# A helical minibinder against ribosomal protein L16

The target was L16, a protein of the 50S ribosomal subunit, from Candidatus Kuenenbacteria. Its site combined one face of a helix with neighbouring strands and loops, presenting charged side chains, aromatic rings and exposed backbone.

Target sequence: MLSPKKMKHRKWHKVAGTSGRVASRNQKISFGSAGMKAMTSGWVNAREIEAVRRVLVRFTRKGGRIWARIFPYKPITAKGGEVGMGKGKGVVDHYVASVLPGMVLFEMDGITMDKMKEAMKLGGHKLSVRTKFVTK

Starting binder, 78 residues: DSEEFLRSLGRILRLLPEAVGRLLHRARREGVRRGASYKQLKARLRKVLDKDPVLKRRISDEDIDVILEAMGESPEYD

Computed backbone of the complex, before any changes:
């Protein structure tokens, strides 16, 4: 049972940013046959994620499927810090996914490999982190 | 419309503690690994949300559709 009171009392992690760390999870294609992998670290916001998704969906209109491996659940204040940084309680400005080098960000299947490579290249241009096309 | 989608997602995210967002993402990943249909994925996420009385009241089934869309899911995949 996930207690509602425990969820109310759970603190957001005040872990420092991801600079200098590499992914220990989500490093392999798990669902599709191809994807994009982060090569640098950073915060990827909800708008960037949606922009990628729209590019990939365009390539799968006639068949195929996509998976987003990241979700923007981390709250960020207007000052660009995580919620709860410092002593003040900053107002949430937006939400991000924390990305580490080696993380698979999106996956795809059901279209030709050449088209998947093109889709991931164009989709990766929407992100503030550098990406590389990867296959299973 | 991306702007409407992003507004809906933003409203939902303001209701979700980060820990619950992680649980939702994990529940979706487990469902996909097991071959869950879109309807079954919604049920998995609803089960997580219903553990919290506030989220049970505030997160509609349509909001779950927004969450799943953000994860790349579509009922058309069934």
């Amino acid at each position: 049972m996930l207690s509602p009171k425990k969820m109310k009392h759970r603190k957001w992690h005040k872990v420092a940013g991801t600079s200098g760390r590499v992914a220990s999870r989500n490093q392999k294609i798990s669902f599709g046959s191809a994807g994009m992998k982060a090569m640098t670290s950073g915060w990827v916001n909800a708008r960037e994620i949606e922009a990628v998704r729209r590019v990939l969906v365009r390539f799968t209109r006639k068949g195929g499927r996509i998976w987003a491996r990241i979700f923007p659940y981390k709250p960020i204040t207007a000052k660009g810090g995580e919620v709860g940084m410092g002593k003040g309680k900053g107002v949430v400005d937006h939400y991000v996914a924390s990305v580490l080098p080696g993380m698979v960000l999106f996956e795809m299947d059901g279209i030709t490999m050449d088209k998947m490579k093109e889709a991931m290249k164009l989709g990766g241009h929407k992100l503030s982190v550098r990406t590389k096309f990867v296959t299973k | 419309d991306s702007e409407e989608f992003l507004r809906s997602l933003g409203r939902i995210l303001r209701l979700l503690p980060e820990a619950v967002g992680r649980l939702l993402h994990r529940a979706r990943r487990e469902g996909v690994r097991r071959g869950a249909s879109y309807k079954q994925l919604k049920a998995r996420l609803r089960k997580v949300l219903d553990k919290d009385p506030v989220l049970k009241r505030r997160i509609s089934d349509e909001d779950i559709d927004v969450i799943l869309e953000a994860m790349g899911e579509s009922p058309e995949y069934d």

All structures and outcomes described here were computed, and no affinity was measured. Each step made one or two substitutions in the parent, meaning the best binder up to that point.

## The periphery and the second helix

The first step changed Val54 to Thr in the binder's fourth helix, where valine had no lasting contact with the target. The variant's predicted affinity came out ahead of the parent's, and Thr54 was carried forward. Threonine made no steady contact either, so the interface did not explain the gain.

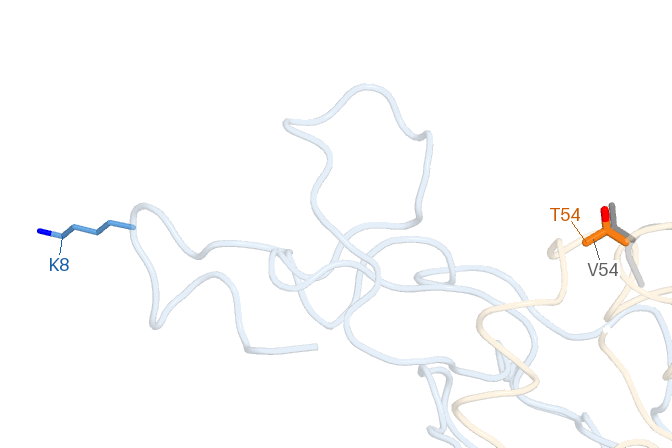
Val54 to Thr, with the old side chain in gray, the new one in orange and target Lys8 in blue. The close-ups each come from a single predicted structure, whose polar contacts are dashed; the description keeps to bonds found in a majority of the models.

Next came Val32 to Thr, at a second-helix position resting against target Phe31. Set against the parent, the variant was about equal in computed binding and was not kept. Threonine, close to valine in shape, met the same ring, which suggested that this contact could accommodate a hydroxyl group.

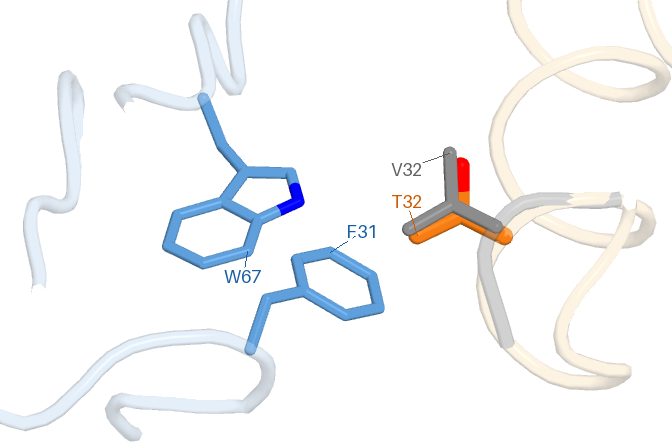
Val32 to Thr, with target Phe31 and Trp67.

His25 to Phe was then combined with Val32 to Thr, the substitution beside target Phe31. The histidine had hydrogen-bonded to the backbone of target Arg69 and lain against Ile70 and Phe71. The pair weakened the predicted interaction. Phenylalanine touched all of those target residues but could not form the hydrogen bond. Since Thr32 alone had been neutral, that missing bond was the likely cause.

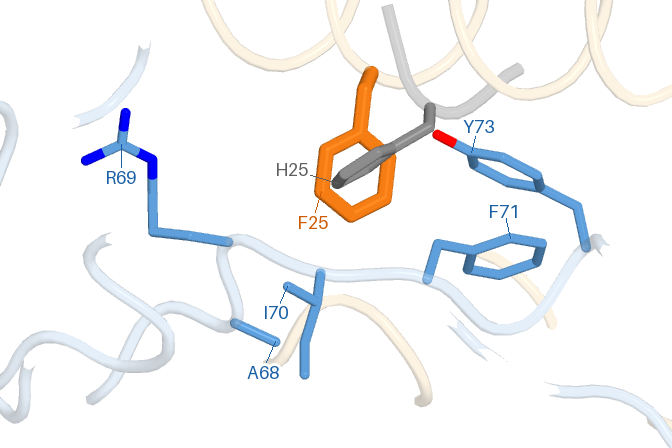
His25 to Phe, with target Ala68, Arg69, Ile70, Phe71 and Tyr73.

Glu18 to Gln altered a residue that lay along target Tyr73, Lys74 and Pro75 and formed a salt bridge with the lysine. Introducing it lowered predicted binding. Glutamine retained only the contact with Tyr73. The two side chains are nearly the same size, so the result pointed to the value of the negative charge.

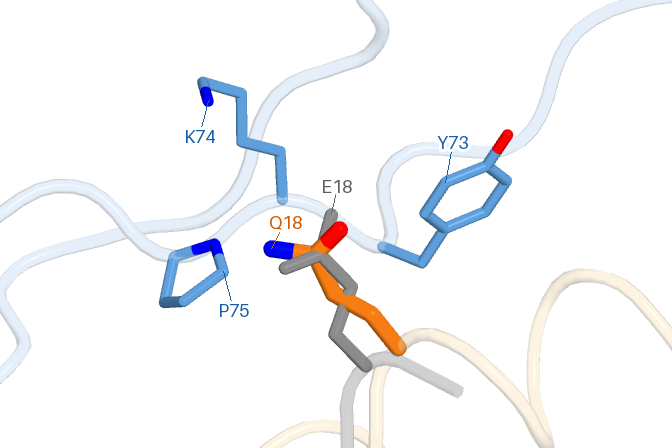
Glu18 to Gln, with target Tyr73, Lys74 and Pro75.

## The aromatic loop and its flanking strands

In the binder's first helix, Leu13 to Phe enlarged a side chain nestled among target Phe71, Pro72 and Tyr95, at a position that also had a backbone hydrogen bond to Tyr95. The variant's modelled affinity fell far behind the parent's. No reliable bound arrangement emerged; a rigid ring may have been too bulky for the space that leucine filled.

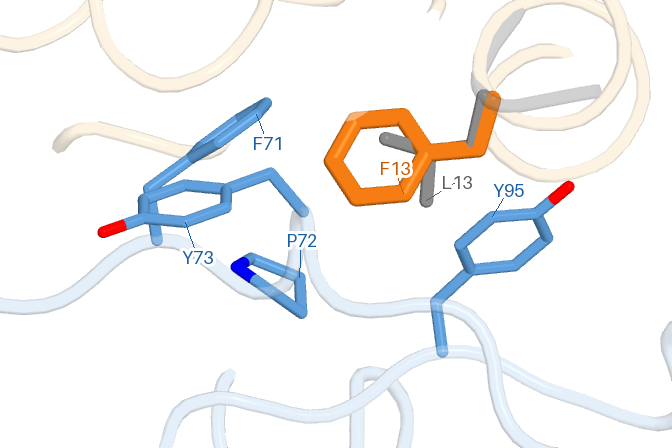
Leu13 to Phe, overlaid on the parent's pose, with target Phe71, Pro72, Tyr73 and Tyr95.

Glu18 to Tyr put an aromatic ring in place of the salt-bridge partner of target Lys74. Compared with the parent, the variant was far inferior in predicted binding. Tyrosine still lay against target Tyr73, Lys74 and Pro75, but the salt bridge was gone, and binder His25 lost its contact with target Phe71. Covering the same surface apparently could not replace the charge pair.

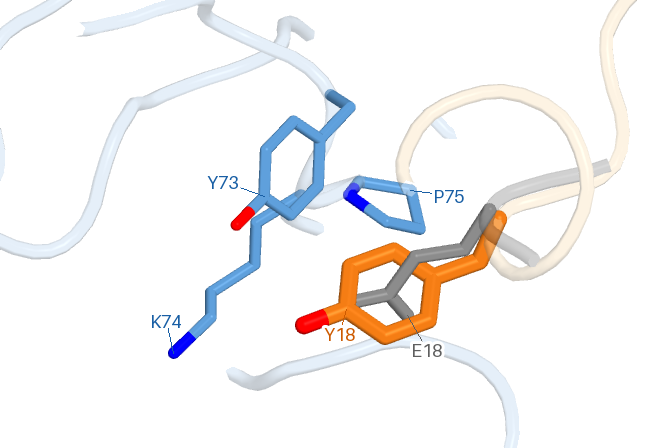
Glu18 to Tyr, with target Tyr73, Lys74 and Pro75.

Arg28 to Met and Tyr77 to Trp were made together. The arginine had hydrogen-bonded to the backbone of target Ala68, while the tyrosine had leaned on target Arg65 and bonded to the backbone of Ile66. The computed effect was a greatly weakened interaction, and the binder could not be placed with confidence. Methionine cannot donate a side-chain hydrogen bond and tryptophan holds its donor in a different place, so either could have been responsible.

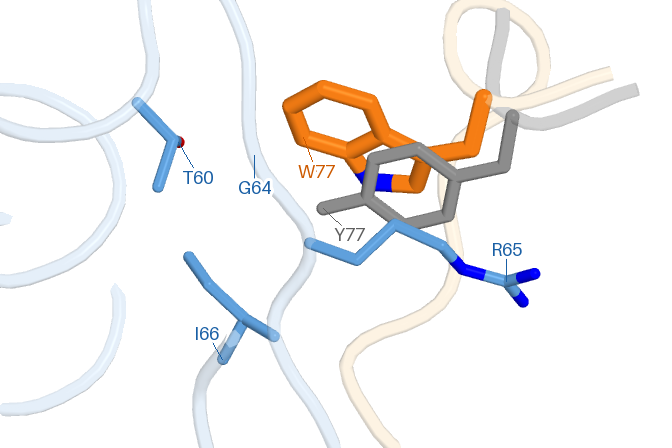
Tyr77 to Trp, with target Thr60, Gly64, Arg65 and Ile66.

Another step joined Leu13 to Tyr with His25 to Val. Both original residues had touched target Phe71, and the histidine had also bonded to the backbone of target Arg69. Introducing the pair sharply lowered predicted binding and left the bound geometry uncertain. Crowding at binder position 13 and a lost hydrogen bond at 25 would both fit the earlier steps, though their shares could not be separated.

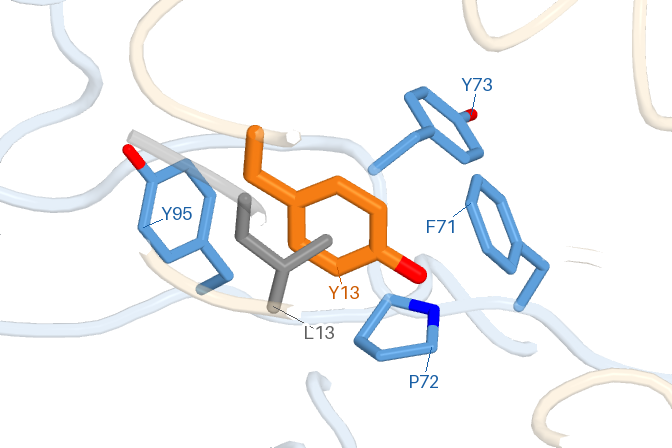
Leu13 to Tyr, with target Phe71, Pro72, Tyr73 and Tyr95.

Glu18 to Phe was paired with Ala70 to Trp. The glutamate had bridged to target Lys74, and the alanine, in the binder's fifth helix, had sat against target Phe71. In predicted affinity this variant trailed the parent by a wide margin, and it yielded no dependable complex. Losing the acid plausibly contributed, while the effect of the large indole ring was not isolated.

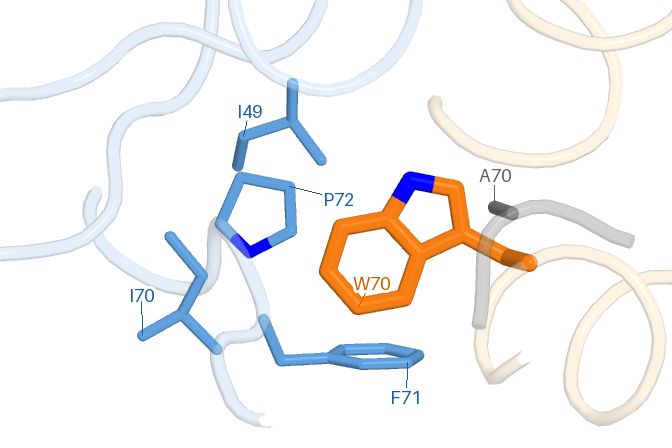
Ala70 to Trp, with target Ile49, Ile70, Phe71 and Pro72.

## The target helix and the binder's outer surface

Phe5 to Tyr added a hydroxyl to a binder ring that rested on Glu50 of the target helix. Against the parent, its computed binding proved far inferior. Tyrosine kept that contact, binder Arg14 gained a backbone hydrogen bond to target Tyr95, and binder His25 gained packing against target Arg69. These contacts did not account for the decline.

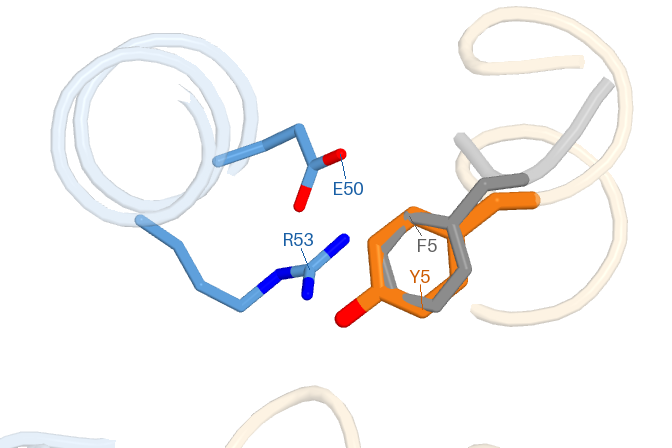
Phe5 to Tyr, with target Glu50 and Arg53.

Lys56 to Ala shortened a fourth-helix residue that had no persistent partner on the target. The substitution strengthened the predicted interaction and joined Thr54 in the parent. Alanine likewise stayed clear of the target, so any benefit was presumably indirect, perhaps through its preference for helices or the removal of a positive charge from a binder approaching a basic protein.

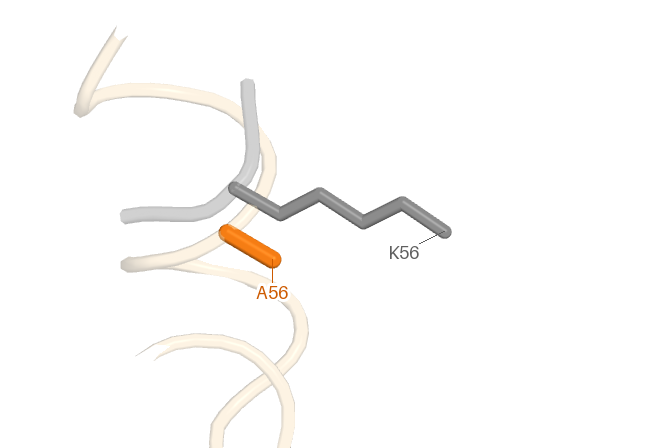
Lys56 to Ala, with no target residue near enough to be shown.

## Around target Arg65, Phe71 and Tyr73

Arg22 to Gln was combined with Tyr77 to Asn. The arginine had lain against target Tyr73, and the tyrosine had engaged target Arg65 and the Ile66 backbone. Introducing both was predicted to reduce binding greatly. Gln22 still met Tyr73, but Asn77 held no steady contact, and binder Glu18 no longer packed against target Lys74. Asparagine was probably too short to stand in for tyrosine, although neither substitution could be blamed alone.

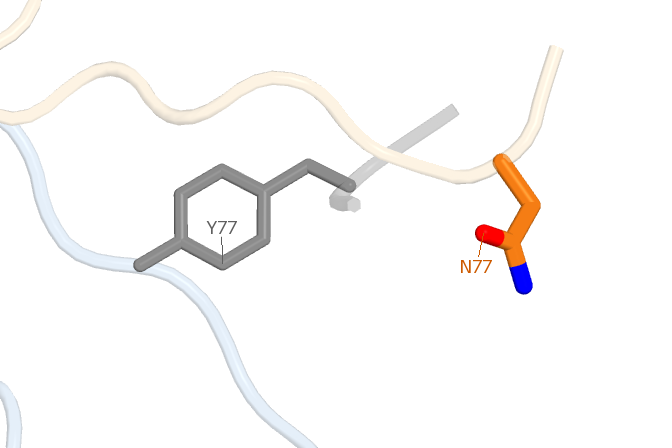
Tyr77 to Asn, with the parent overlaid on the variant's pose and no target residue near enough to be shown.

Ala70 to Lys replaced the binder methyl group beside target Phe71 with a long, charged chain. The variant's expected affinity came out far behind the parent's, with no trustworthy placement on the target. A likely difficulty was the cost of drawing a charged amine out of water into largely nonpolar surroundings.

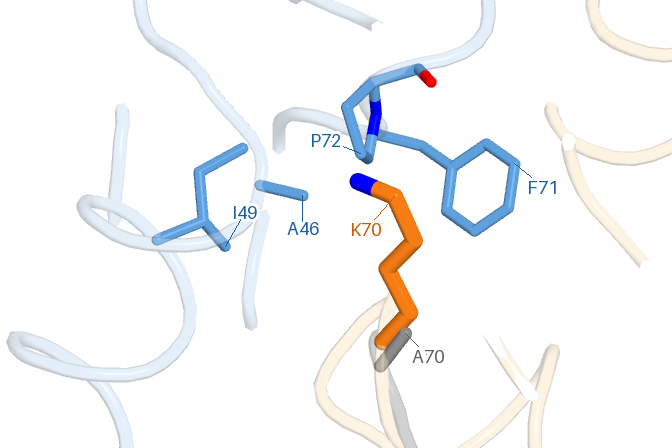
Ala70 to Lys, overlaid on the parent's pose, with target Ala46, Ile49, Phe71 and Pro72.

Arg22 to Glu reversed the charge of a binder residue lying on target Tyr73. Its modelled binding was found to be much poorer than the parent's. Glutamate still touched the ring, but packing was lost between binder Glu18 and target Lys74, and between binder Ser2 and target Arg54. Binder Arg29 gained a hydrogen bond to target Asn26 while coming near the like charge of target Arg69. An acid may have suited the aromatic ring less well than arginine, or repelled Glu18 one helical turn away.

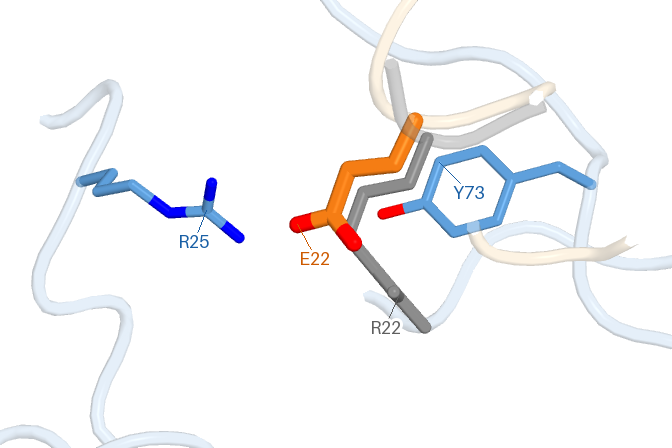
Arg22 to Glu, with target Arg25 and Tyr73.

## From target Tyr95 and Phe31 to the centre

Gly10 to Asn was made along with Val32 to Thr. The glycine, in the binder's first helix, had no regular target contact, and the valine lay against target Phe31. Together the substitutions strengthened the computed interaction, and both entered the parent. Asn10 only grazed target Tyr95, Thr32 stayed on Phe31, and binder His25 gained a contact with target Tyr73. The neutrality of Thr32 in an earlier parent pointed toward Asn10, perhaps through a stiffer helix, but Asn10 was never tested alone.

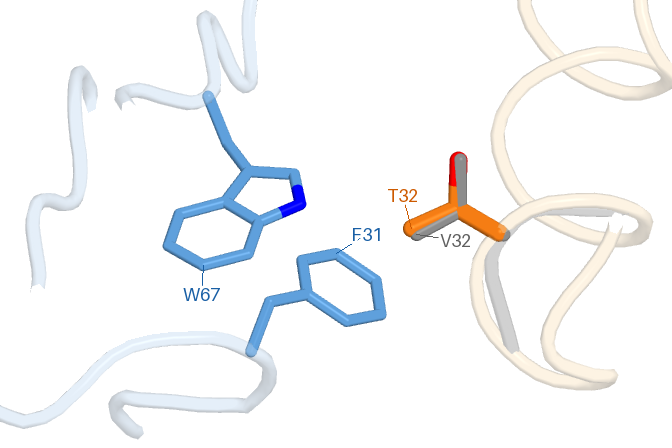
Val32 to Thr, with target Phe31 and Trp67.

Gly21 to Pro came with Tyr77 to Asn. The glycine had lightly brushed target Phe71 and Tyr73, while the tyrosine had held target Arg65 and the Ile66 backbone. Introducing the pair lowered predicted binding steeply. Pro21 met Tyr73 and Asn77 met Arg65, but the bond to Ile66 disappeared. Binder Leu9 also lost its packing on target Phe71, as did binder Glu18 on target Tyr73 and Lys74. Proline may have distorted the second helix, though the loss of tyrosine could equally have mattered.

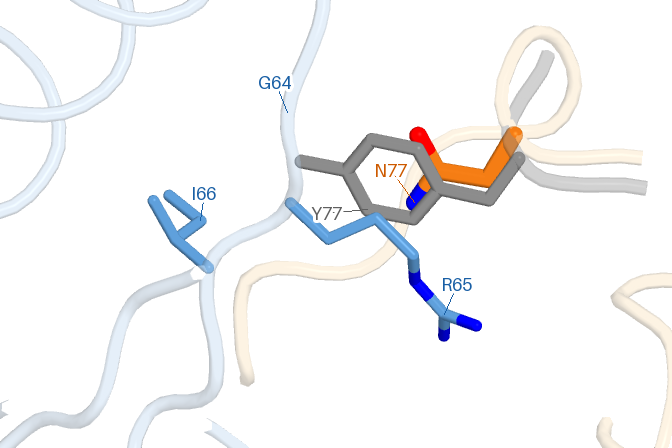
Tyr77 to Asn, with target Gly64, Arg65 and Ile66.

Ala70 to Met put a flexible, nonpolar chain where alanine had touched target Phe71. The variant's predicted affinity came out about even with the parent's, and alanine was retained. Methionine reached target Ala46, Ile49, Phe71 and Pro72, while binder Leu9 lost contact with Phe71. There appeared to be room for a longer side chain, but its new packing may simply have offset what was displaced.

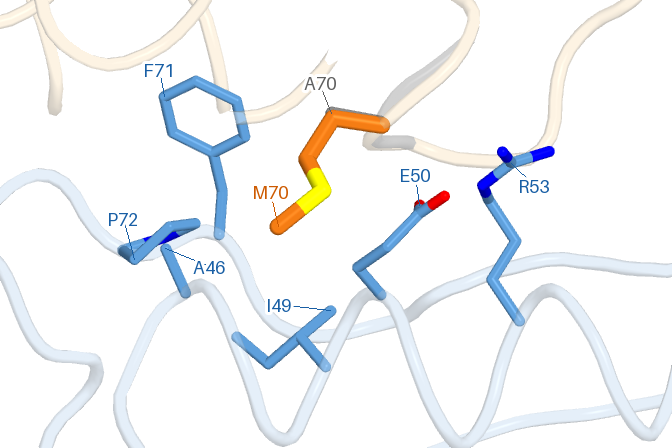
Ala70 to Met, with target Ala46, Ile49, Glu50, Arg53, Phe71 and Pro72.

Arg22 to Ile exchanged the binder arginine on target Tyr73 for a branched hydrocarbon. Set against the parent, the variant was inferior in computed binding. Isoleucine kept the contact and binder Arg29 gained a hydrogen bond to target Asn26, but binder His25 came away from Tyr73. As with glutamate, merely touching the ring seemed insufficient, and arginine's reach or positive charge probably mattered.

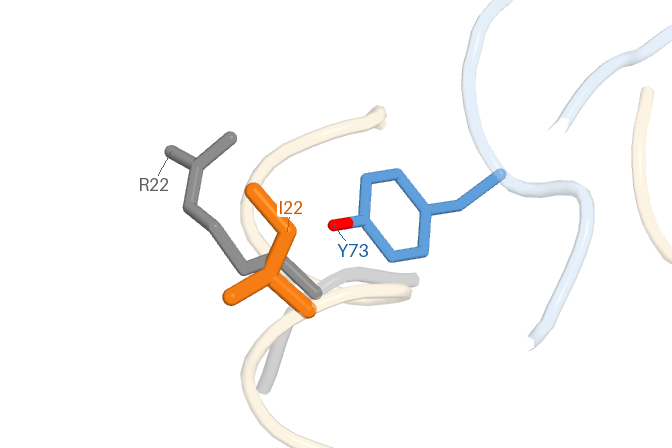
Arg22 to Ile, with target Tyr73.

## The interface as a whole

The best design carried Gly10 to Asn, Val32 to Thr, Val54 to Thr and Lys56 to Ala. Its predicted binding was far better than that of the starting binder, and its interface was modelled with confidence.

Final binder sequence: DSEEFLRSLNRILRLLPEAVGRLLHRARREGTRRGASYKQLKARLRKVLDKDPTLARRISDEDIDVILEAMGESPEYD

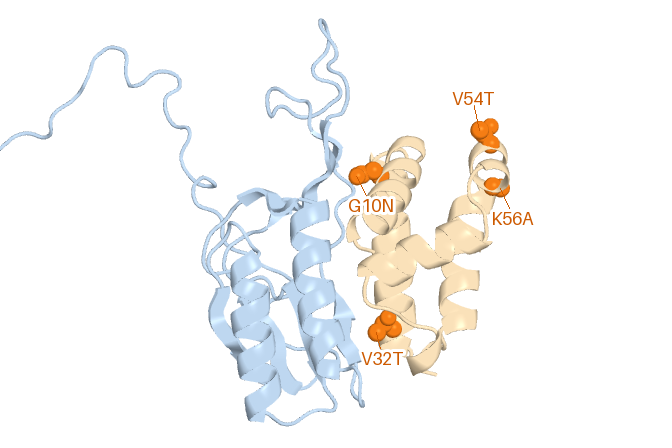
The final complex, with the target in pale blue, the binder in pale orange and the side chains that differed from the start as orange spheres.

The predictions favored a nonpolar centre around target Phe71, supplied by binder Leu9, Leu13, Ile67, Ala70 and Met71. Leucine was preferred to an aromatic ring at position 13, while position 70 accepted alanine or methionine. Beside this centre, binder His25, Arg28 and Tyr77 hydrogen-bonded to the target backbone at Arg69, Ala68 and Ile66, respectively. Designs that kept these donors fared better, although each was replaced only alongside another substitution.

On the neighbouring surface, the models favored an acid at binder position 18 for target Lys74 and arginine at 22 against target Tyr73. At position 5, against target Glu50, they preferred phenylalanine to tyrosine. Salt bridges from binder Glu3, Glu69 and Glu73 to target Arg47, Arg53 and Arg65 were present at both start and finish but went untested.

The predictions argued against removing the acid at 18, placing lysine at 70 or an acid at 22 and, less certainly, putting proline in the second helix. They favored leaving the central contacts intact and making modest substitutions at the rim of the interface or outside it.